Mutating a nanobody against a thioredoxin family protein

The target, a thioredoxin family protein from Cyanophyceae: MTGRSQRRRTFLMASGGLASFLVGMGSLQQSRAAEMGKRMPEFAGIDTWLNSEPLTMKGLRGQVVGVQFWTFGCINCQRTLPHITSLYDTYADQGFVLVGVHTPEFPHERDLGNIEKAMQKWQIRYPVAVDNQFRTWRAYNNRYWPHLFLADRSGILRFDHIGEGRYGDIQRAVELLLQLNSAPQG

The starting nanobody, numbered sequentially along its chain: EVQLVESGGGLVQPGGSLRLSCTTSTSIFGDFNNGWYRQAPGKQRELVASILVSGLTFYADSMKGRFTISRDNARNTVFLEMNNLTTEDTAVYYCNALLQTDEYDVYEYWGQGTQVTVSS

This is the structural model for those sequences.
Amino acid sequence: MTGRSQRRRTFLMASGGLASFLVGMGSLQQSRAAEMGKRMPEFAGIDTWLNSEPLTMKGLRGQVVGVQFWTFGCINCQRTLPHITSLYDTYADQGFVLVGVHTPEFPHERDLGNIEKAMQKWQIRYPVAVDNQFRTWRAYNNRYWPHLFLADRSGILRFDHIGEGRYGDIQRAVELLLQLNSAPQG
Amino acid sequence: EVQLVESGGGLVQPGGSLRLSCTTSTSIFGDFNNGWYRQAPGKQRELVASILVSGLTFYADSMKGRFTISRDNARNTVFLEMNNLTTEDTAVYYCNALLQTDEYDVYEYWGQGTQVTVSS
Repeated sequence: MTGRSQRRRTFLMASGGLASFLVGMGSLQQSRAAEMGKRMPEFAGIDTWLNSEPLTMKGLRGQVVGVQFWTFGCINCQRTLPHITSLYDTYADQGFVLVGVHTPEFPHERDLGNIEKAMQKWQIRYPVAVDNQFRTWRAYNNRYWPHLFLADRSGILRFDHIGEGRYGDIQRAVELLLQLNSAPQG
Repeated sequence: EVQLVESGGGLVQPGGSLRLSCTTSTSIFGDFNNGWYRQAPGKQRELVASILVSGLTFYADSMKGRFTISRDNARNTVFLEMNNLTTEDTAVYYCNALLQTDEYDVYEYWGQGTQVTVSS
């Protein structure tokens, strides 16, 4: 019934081993993980952006922001992509920004050509931040692929979901967050 | 219990072709990625080709144009077509499967390997 070898949460990049060395000074400021009710961390250490110019969470204030950690070889990511791309396509013109943070599990997932091939396959039109050095992954203290974070228009984390599923809840969360701050100015 | 069984290896002359097969020995259903890896004497195991659950394929640079990965999901079999072989392709070839069944955890399974020897 259960004799499964569980080998592959090896992408538990608790190999914050980089964090062990350099972090003594810097990462205390970066090691505040994405926490519900707190400001979502910035996109740390991203040299390459696809489908957009470089973005910052600070620059996205006023927008509802989704941040989705993924890698193209992840099976749960592959199952999730049709739903996440549809979510973006539906709400992008209403003030919803989605950023895919591509953090590799395997060496061939670091290759920009391979990432672009996957983006074409799934018709990904939203910005993608290439996180080959795991800097944004560690800034979020992320442990899983896929992992979706939703911030309100003030950049405050209001919803997150690990794995596939719950697409109705995700859609409702995006809709509610888009409605916030739409009240008349008084 | 999940077992992967490779077949199709053997001795071939330079310029020759082989087709490797990898069959799951029990019912392994659900979405999975497959890969072929190889390990030559004195070298590290390296990716040769992979095929994602979506059908998207990737190849190591040295194999592009000579090797083709494919999969028959109905037979739980993945293939590696190897053409224009050289002595540098001599290695033990392993297949693997990355499986996602019912959780966000990923399980990795490996075959025992099949020897490919390219020699005149």

Nothing here was measured; every structure and every effect on binding is a computed prediction.

Problem: Round 1 makes V106T in the binder's CDR3, where Val106 only grazes the target's Arg7 and Arg9. Does it improve the predicted fit?

Solution: Yes, predicted binding improves, and the variant becomes the running best. Thr106 brushes the target's Glu105, while binder Gln100 gains hydrogen bonds to the backbone of target Ile75 and Asn76. Threonine keeps valine's branched shape but adds a hydroxyl, which may suit these charged surroundings.

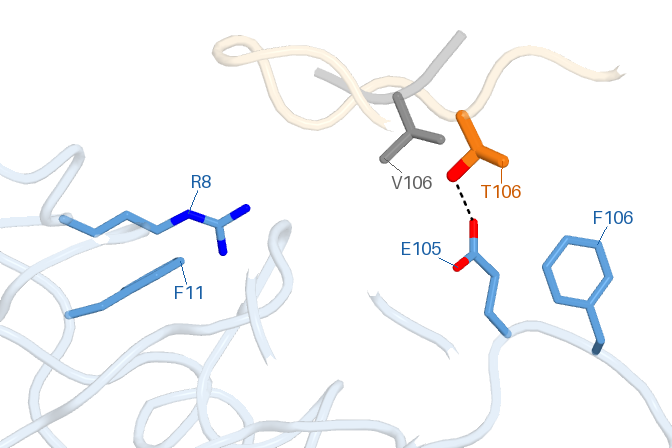
V106T near target Arg8, Phe11, Glu105 and Phe106, with the old side chain gray, the new one orange and target residues blue. These views use one predicted model apiece and draw its polar contacts as dashes; some don't hold up in repeat predictions, and the text doesn't count them.

Problem: Round 2 pairs F58Y in CDR2 with Q100Y in CDR3. Phe58 rests against the target's Phe72, Asn114 and Lys117, and Gln100 holds its Ile75 and Asn76. Is this a gain or a loss?

Solution: Seemingly a large loss, with no reliable complex predicted. Tyrosine may be too bulky to replace Gln100's amide, or the added hydroxyl at 58 may crowd its neighbors. Both mutations are dropped.

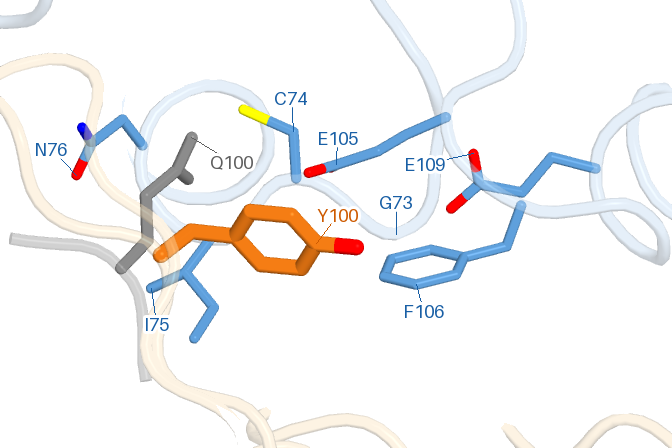
Q100Y overlaid on the earlier pose, near target Cys74, Ile75, Asn76 and Glu105.

Problem: Round 3 tries V53I in CDR2 and E103P in CDR3. Val53 lies against the target's Ile75 and Gln78, while Glu103 hardly reaches its Tyr144. Might this variant be expected to bind more poorly?

Solution: No, it should bind far better, and it becomes the running best. Ile53 keeps the same partners, and Pro103 settles against the target's Ile162 and Gly163 as binder Tyr104 leaves Ile162. Proline may stiffen the loop and offer a nonpolar surface, while isoleucine may fill its site more fully. Either could drive the gain.

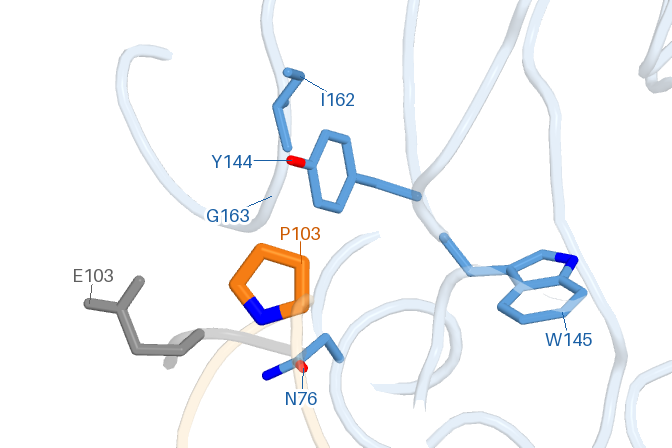
E103P, with the old binder overlaid on the new pose, near target Tyr144, Trp145, Ile162 and Gly163.

Problem: Round 4 combines D31G in CDR1 with L56I in CDR2. Asp31 forms a salt bridge with the target's Arg79, and Leu56 leans on its Lys117, Ala118 and Lys121. Is the pair harmful or helpful?

Solution: Harmful, the prediction says, so neither stays. Gly31 cannot make the salt bridge, and Ile56 shifts to the target's Lys121 and Trp122. These changes probably outweigh new contacts from binder Glu108 and Tyr109 to target Gln6 and Ser5.

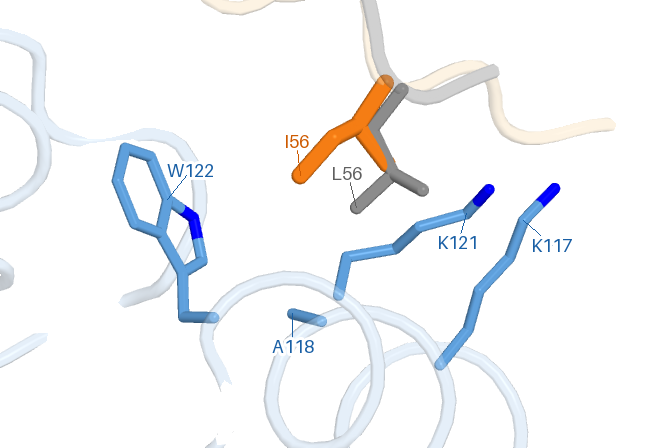
L56I beside target Lys117, Ala118, Lys121 and Trp122.

Problem: Round 5 makes I53L and, in CDR3, L98F. Ile53 sits against the target's Ile75 and Gln78, and Leu98 against its Phe106. Would this be a step backward?

Solution: Yes, predicted binding worsens sharply, and both are discarded. Phe98 still meets Phe106, but Leu53 only skims the target's helix. Binder Ser54 loses a hydrogen bond to target Gln78, and binder Gln100 lets go of target Ile75. Leucine's different branching or the larger ring may unseat the loops.

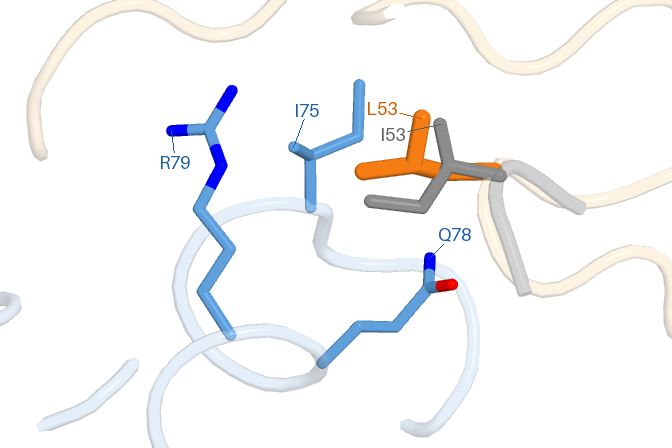
I53L beside target Ile75, Gln78 and Arg79.

Problem: Round 6 brings N33D in CDR1 and Y107F in CDR3. Asn33 hydrogen-bonds to the target's Gly73 backbone and Gln78 and touches its Ile75; Tyr107 grazes its Arg4. Does the pair improve complementarity?

Solution: No, predicted binding is much worse, with no trustworthy placement of the binder, and both are dropped. Asn33 had the closer contacts, making N33D the likelier cause, though this round cannot separate them.

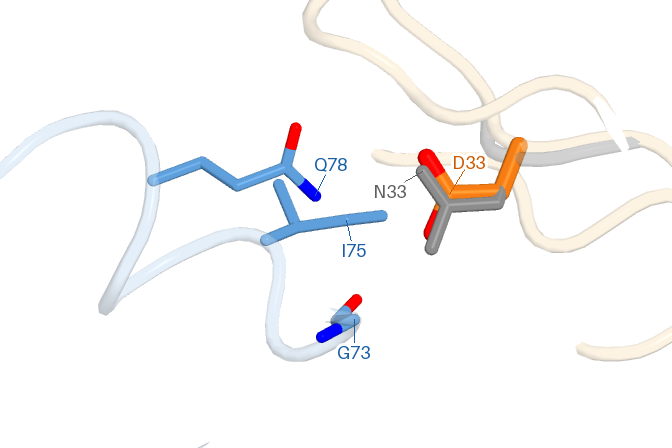
N33D overlaid on the earlier pose, near target Gly73, Ile75 and Gln78.

Problem: Round 7 joins I53L with P103S. Ile53 contacts the target's Ile75 and Gln78, and Pro103 its Ile162 and Gly163. Gain or loss?

Solution: A large predicted loss, so the running best stands. Leu53 retains only Gln78, Ser103 finds no lasting partner, and binder Ser54 again loses a hydrogen bond to Gln78. Both positions that changed in round 3 give up nonpolar packing, which plausibly explains the drop.

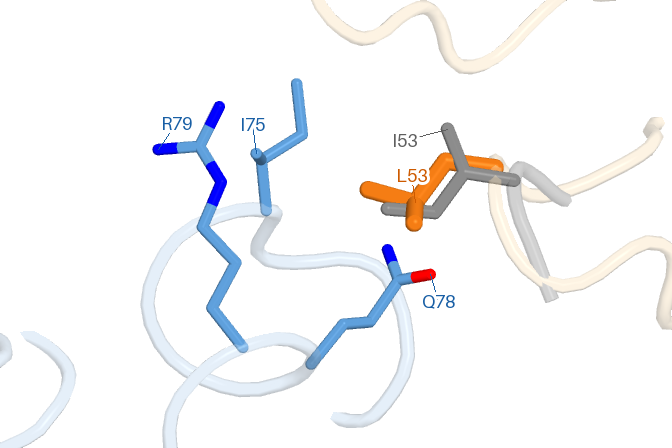
I53L with target Ile75, Gln78 and Arg79.

Problem: Round 8 makes Q100T and E108L in CDR3. Gln100 nestles against the target's Cys74 and Ile75 and bonds to the backbone of its Ile75 and Asn76. Glu108 bonds through its own backbone to target Ser5. Should we expect poorer binding?

Solution: Yes, far poorer binding is expected, and no dependable complex emerges. Threonine may be too short for glutamine's hydrogen bonds, and leucine removes a negative charge near an arginine-rich stretch of the target. Neither is kept.

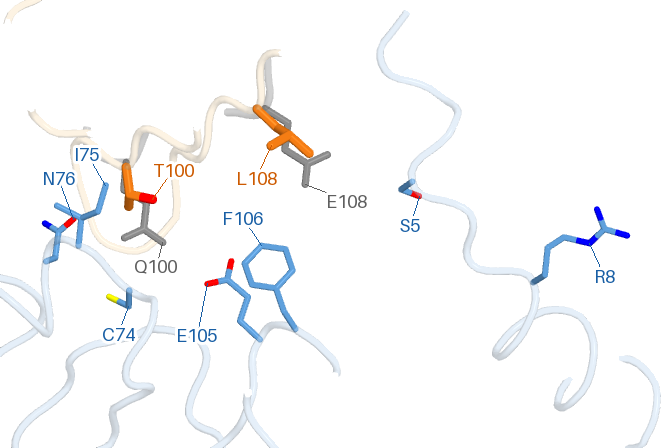
Q100T and E108L near target Ser5, Arg8, Cys74, Ile75 and Asn76.

Problem: Round 9 tests N33D alone, at the binder residue that links the target's Gly73, Ile75 and Gln78. Is it harmful or helpful?

Solution: Very harmful in the prediction, which again cannot place the binder with confidence, so Asn33 stays. This mutation is enough to account for round 6. Aspartate is about asparagine's size, but its charged side chain cannot donate a hydrogen bond, and it would probably face the Gly73 backbone oxygen unfavorably.

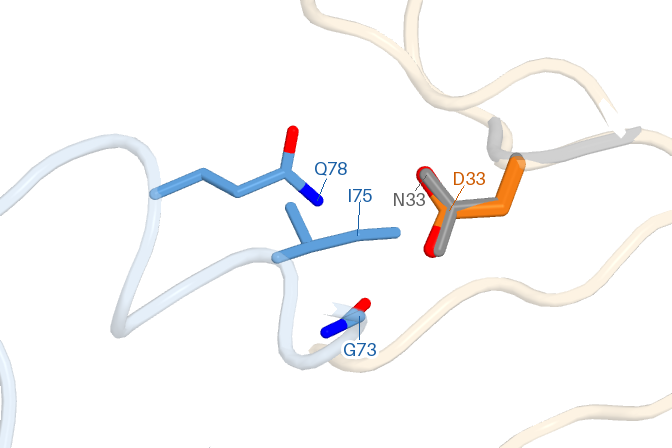
N33D laid onto the earlier pose, beside target Gly73, Ile75 and Gln78.

Problem: Round 10 makes P103G and T106V. Pro103 rests on the target's Ile162 and Gly163, while Thr106 lightly touches its Arg7, Thr10 and Glu105. Would this set the binder back?

Solution: Yes, predicted binding falls steeply, and both are rejected. Gly103 leaves its patch and merely brushes target Leu12 and Asn76, while Val106 skims target Arg7 through Thr10. Glycine probably loosens the loop, and valine undoes round 1.

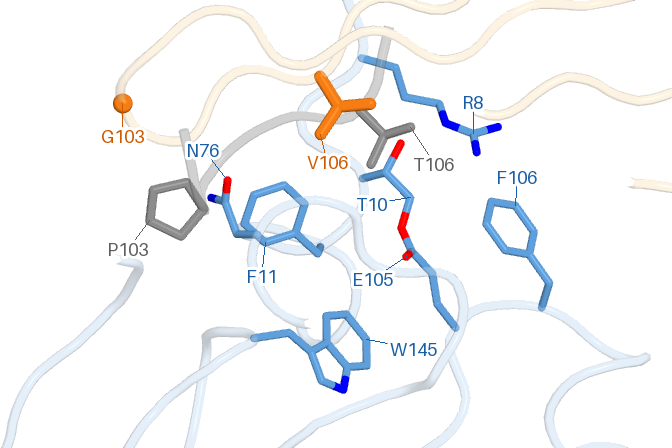
P103G and T106V near target Arg8, Thr10, Asn76 and Glu105.

Problem: Round 11 pairs G30R in CDR1 with S54A in CDR2. Gly30 has no regular target contact, while Ser54 hydrogen-bonds to the target's Gln78 and touches its Trp122. Does the fit improve?

Solution: Yes, predicted binding improves, and this becomes the running best. Ala54 stays against Trp122, and its backbone bonds to target Gln78 and Lys121. Binder Ile53 gains a backbone hydrogen bond to Gln78, though binder Gln100 loses its bond to target Asn76. A small nonpolar side chain may let CDR2 sit more snugly. Arg30 makes no steady contact, so its contribution is unclear.

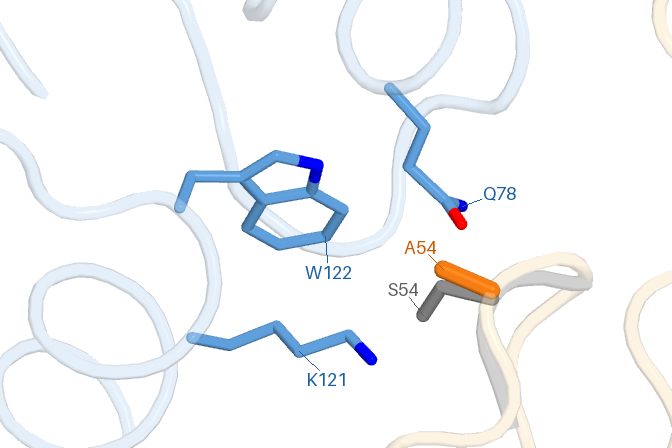
S54A beside target Gln78, Lys121 and Trp122.

Problem: Round 12 combines I53L and L56I. Ile53 now lies along the target's Ile75, Gln78 and Arg79, and Leu56 along its Lys117, Ala118 and Lys121. Is the swap a gain or a loss?

Solution: Seemingly a heavy loss in predicted binding, and it is dropped. Leu53 keeps its partners, but Ile56 again moves to Lys121 and Trp122. Binder Leu52 leaves target Gly73, and binder Ala54 loses its bond to Gln78. The composition is unchanged, so side-chain branching apparently matters to how CDR2 sits.

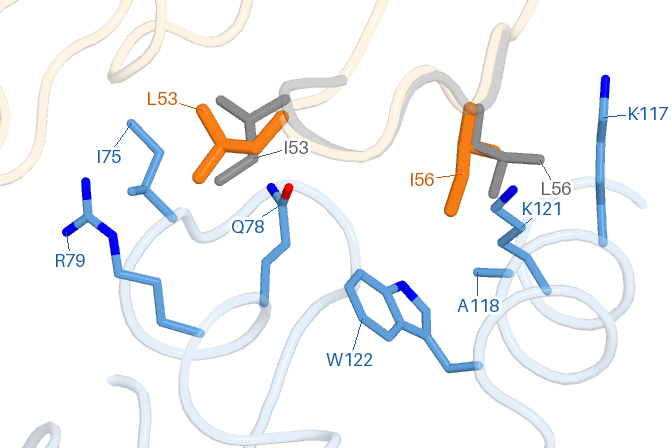
I53L and L56I near target Ile75, Gln78, Lys117, Lys121 and Trp122.

Problem: Round 13 makes N33D and T106V. Asn33 still holds the target's Gly73, Ile75 and Gln78, while Thr106 pairs backbones with its Arg7 and leans on its Arg9. Might binding be poorer?

Solution: Yes, it is expected to be much poorer, with no convincing bound arrangement, and neither is kept. N33D did this alone in round 9, so we learn little about Val106.

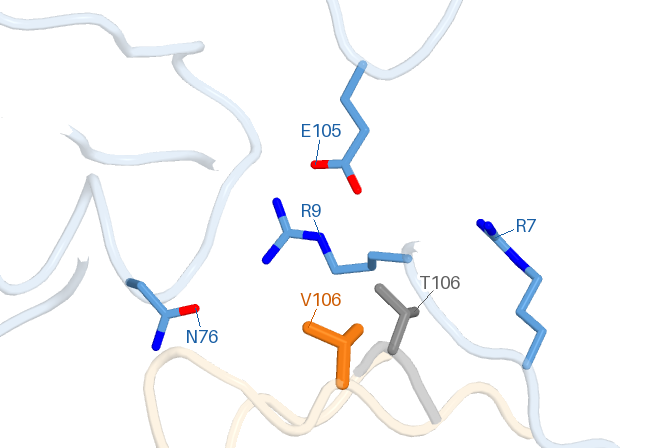
T106V overlaid on the earlier pose, near target Arg7, Arg9, Asn76 and Glu105.

Problem: Round 14 makes Y107H and Y109E in CDR3. Tyr107 touches and hydrogen-bonds to the target's Gln6, and Tyr109 lies against its Arg4. Harmful or helpful?

Solution: Strongly harmful, by the prediction, so both tyrosines stay. Neither replacement keeps a stable contact, and binder Asn33 slips off target Ile75. Glutamate might seem a natural partner for arginine, but broad aromatic rings may support this stretch better.

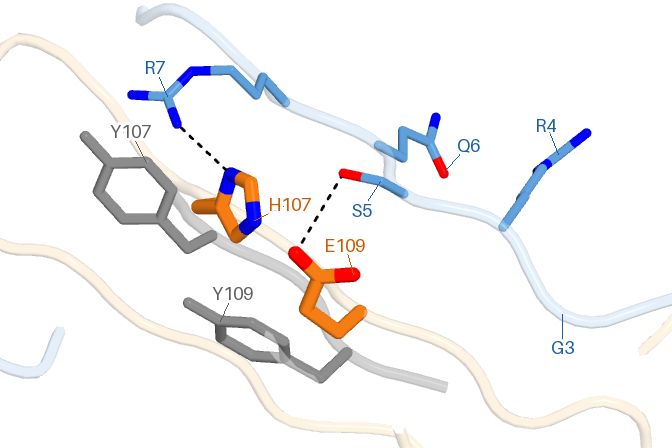
Y107H and Y109E along target Gly3 through Arg7.

Problem: Round 15 tries I53F and P103L. Ile53 contacts the target's Ile75, Gln78 and Arg79, and Pro103 its Ile162 and Gly163. Would this be a step backward?

Solution: Yes, a large one in predicted binding, and both are dropped. Phe53 keeps the packing but loses the backbone hydrogen bond to Gln78, and Leu103 has no consistent partner. Being nonpolar is apparently not enough to hold the patch at 103, where proline's constrained shape may be what counts.

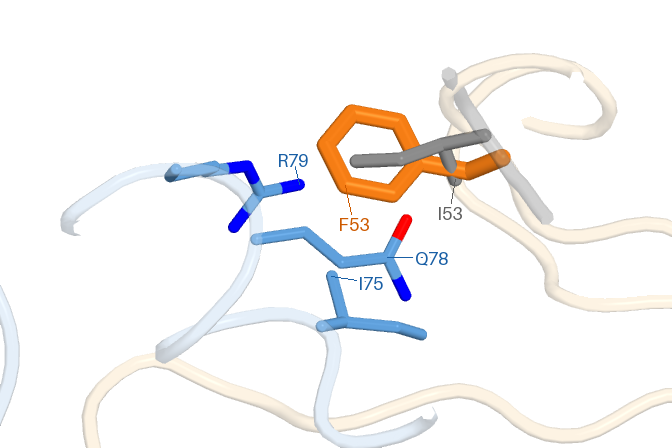
I53F beside target Ile75, Gln78 and Arg79.

Problem: Round 16 makes L98I, where the binder's leucine meets the target's Phe106. Does it improve complementarity?

Solution: No, predicted binding is about the same, and Leu98 stays. Ile98 also rests on Phe106, suggesting that this contact tolerates either branching pattern.

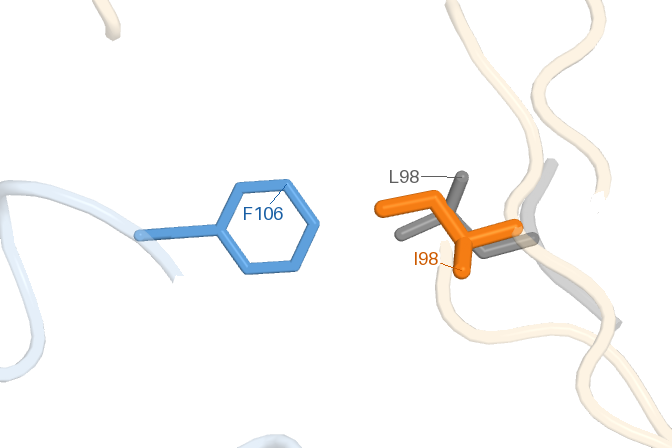
L98I beside target Phe106.

Problem: Round 17 makes F32M in CDR1, where Phe32 has no lasting contact with the target. Gain or loss?

Solution: Seemingly neither; the prediction is a wash, and Phe32 stays. Met32 only brushes the target's Ile75, probably too lightly to matter.

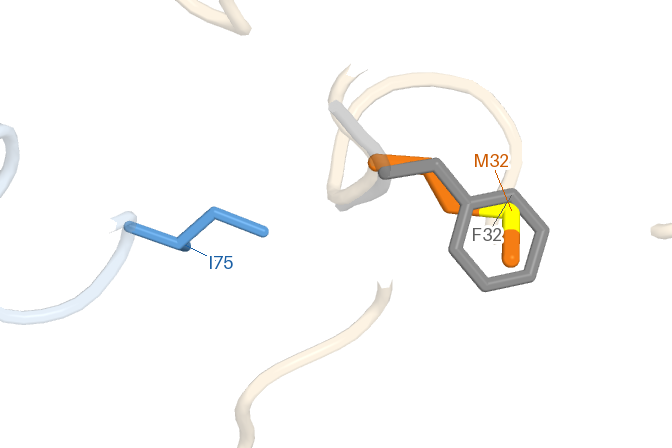
F32M near target Ile75.

The best design overall comes from round 11. It carries G30R, V53I, S54A, E103P and V106T, and is predicted to bind far better than the start, with a confidently modelled interface.

Its sequence: EVQLVESGGGLVQPGGSLRLSCTTSTSIFRDFNNGWYRQAPGKQRELVASILIAGLTFYADSMKGRFTISRDNARNTVFLEMNNLTTEDTAVYYCNALLQTDPYDTYEYWGQGTQVTVSS

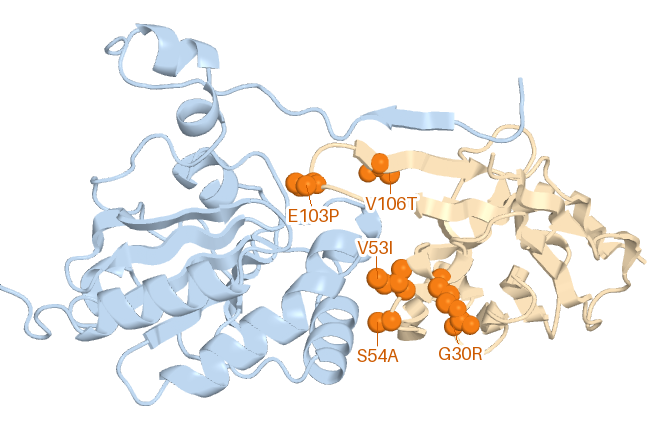
The final complex, with the target pale blue, the binder pale orange and side chains that differ from the start as orange spheres.

Around the target's Gly73 to Arg79, the predictions favor amides at binder positions 33 and 100, an acid at 31 facing Arg79, and isoleucine at 53. Against the target helix from Asn114 to Trp122, they favor a small residue at 54, leucine at 56 and phenylalanine at 58. In CDR3, they favor proline at 103 against target Ile162 and Gly163, and accept leucine or isoleucine at 98 against target Phe106. The binder's Tyr104 to Trp110 runs along the target's Gly3 to Arg9 through backbone hydrogen bonds. Here the favored design has threonine at 106, tyrosines at 107 and 109, and Asp105 and Glu108 pairing with target Arg8 and Arg7.

The clearest thing to avoid is aspartate at 33. The predictions also disfavor replacing Ile53, Leu56, Gln100 or Pro103, or removing both tyrosines at 107 and 109, although those mutations always came in pairs, so their individual costs remain uncertain.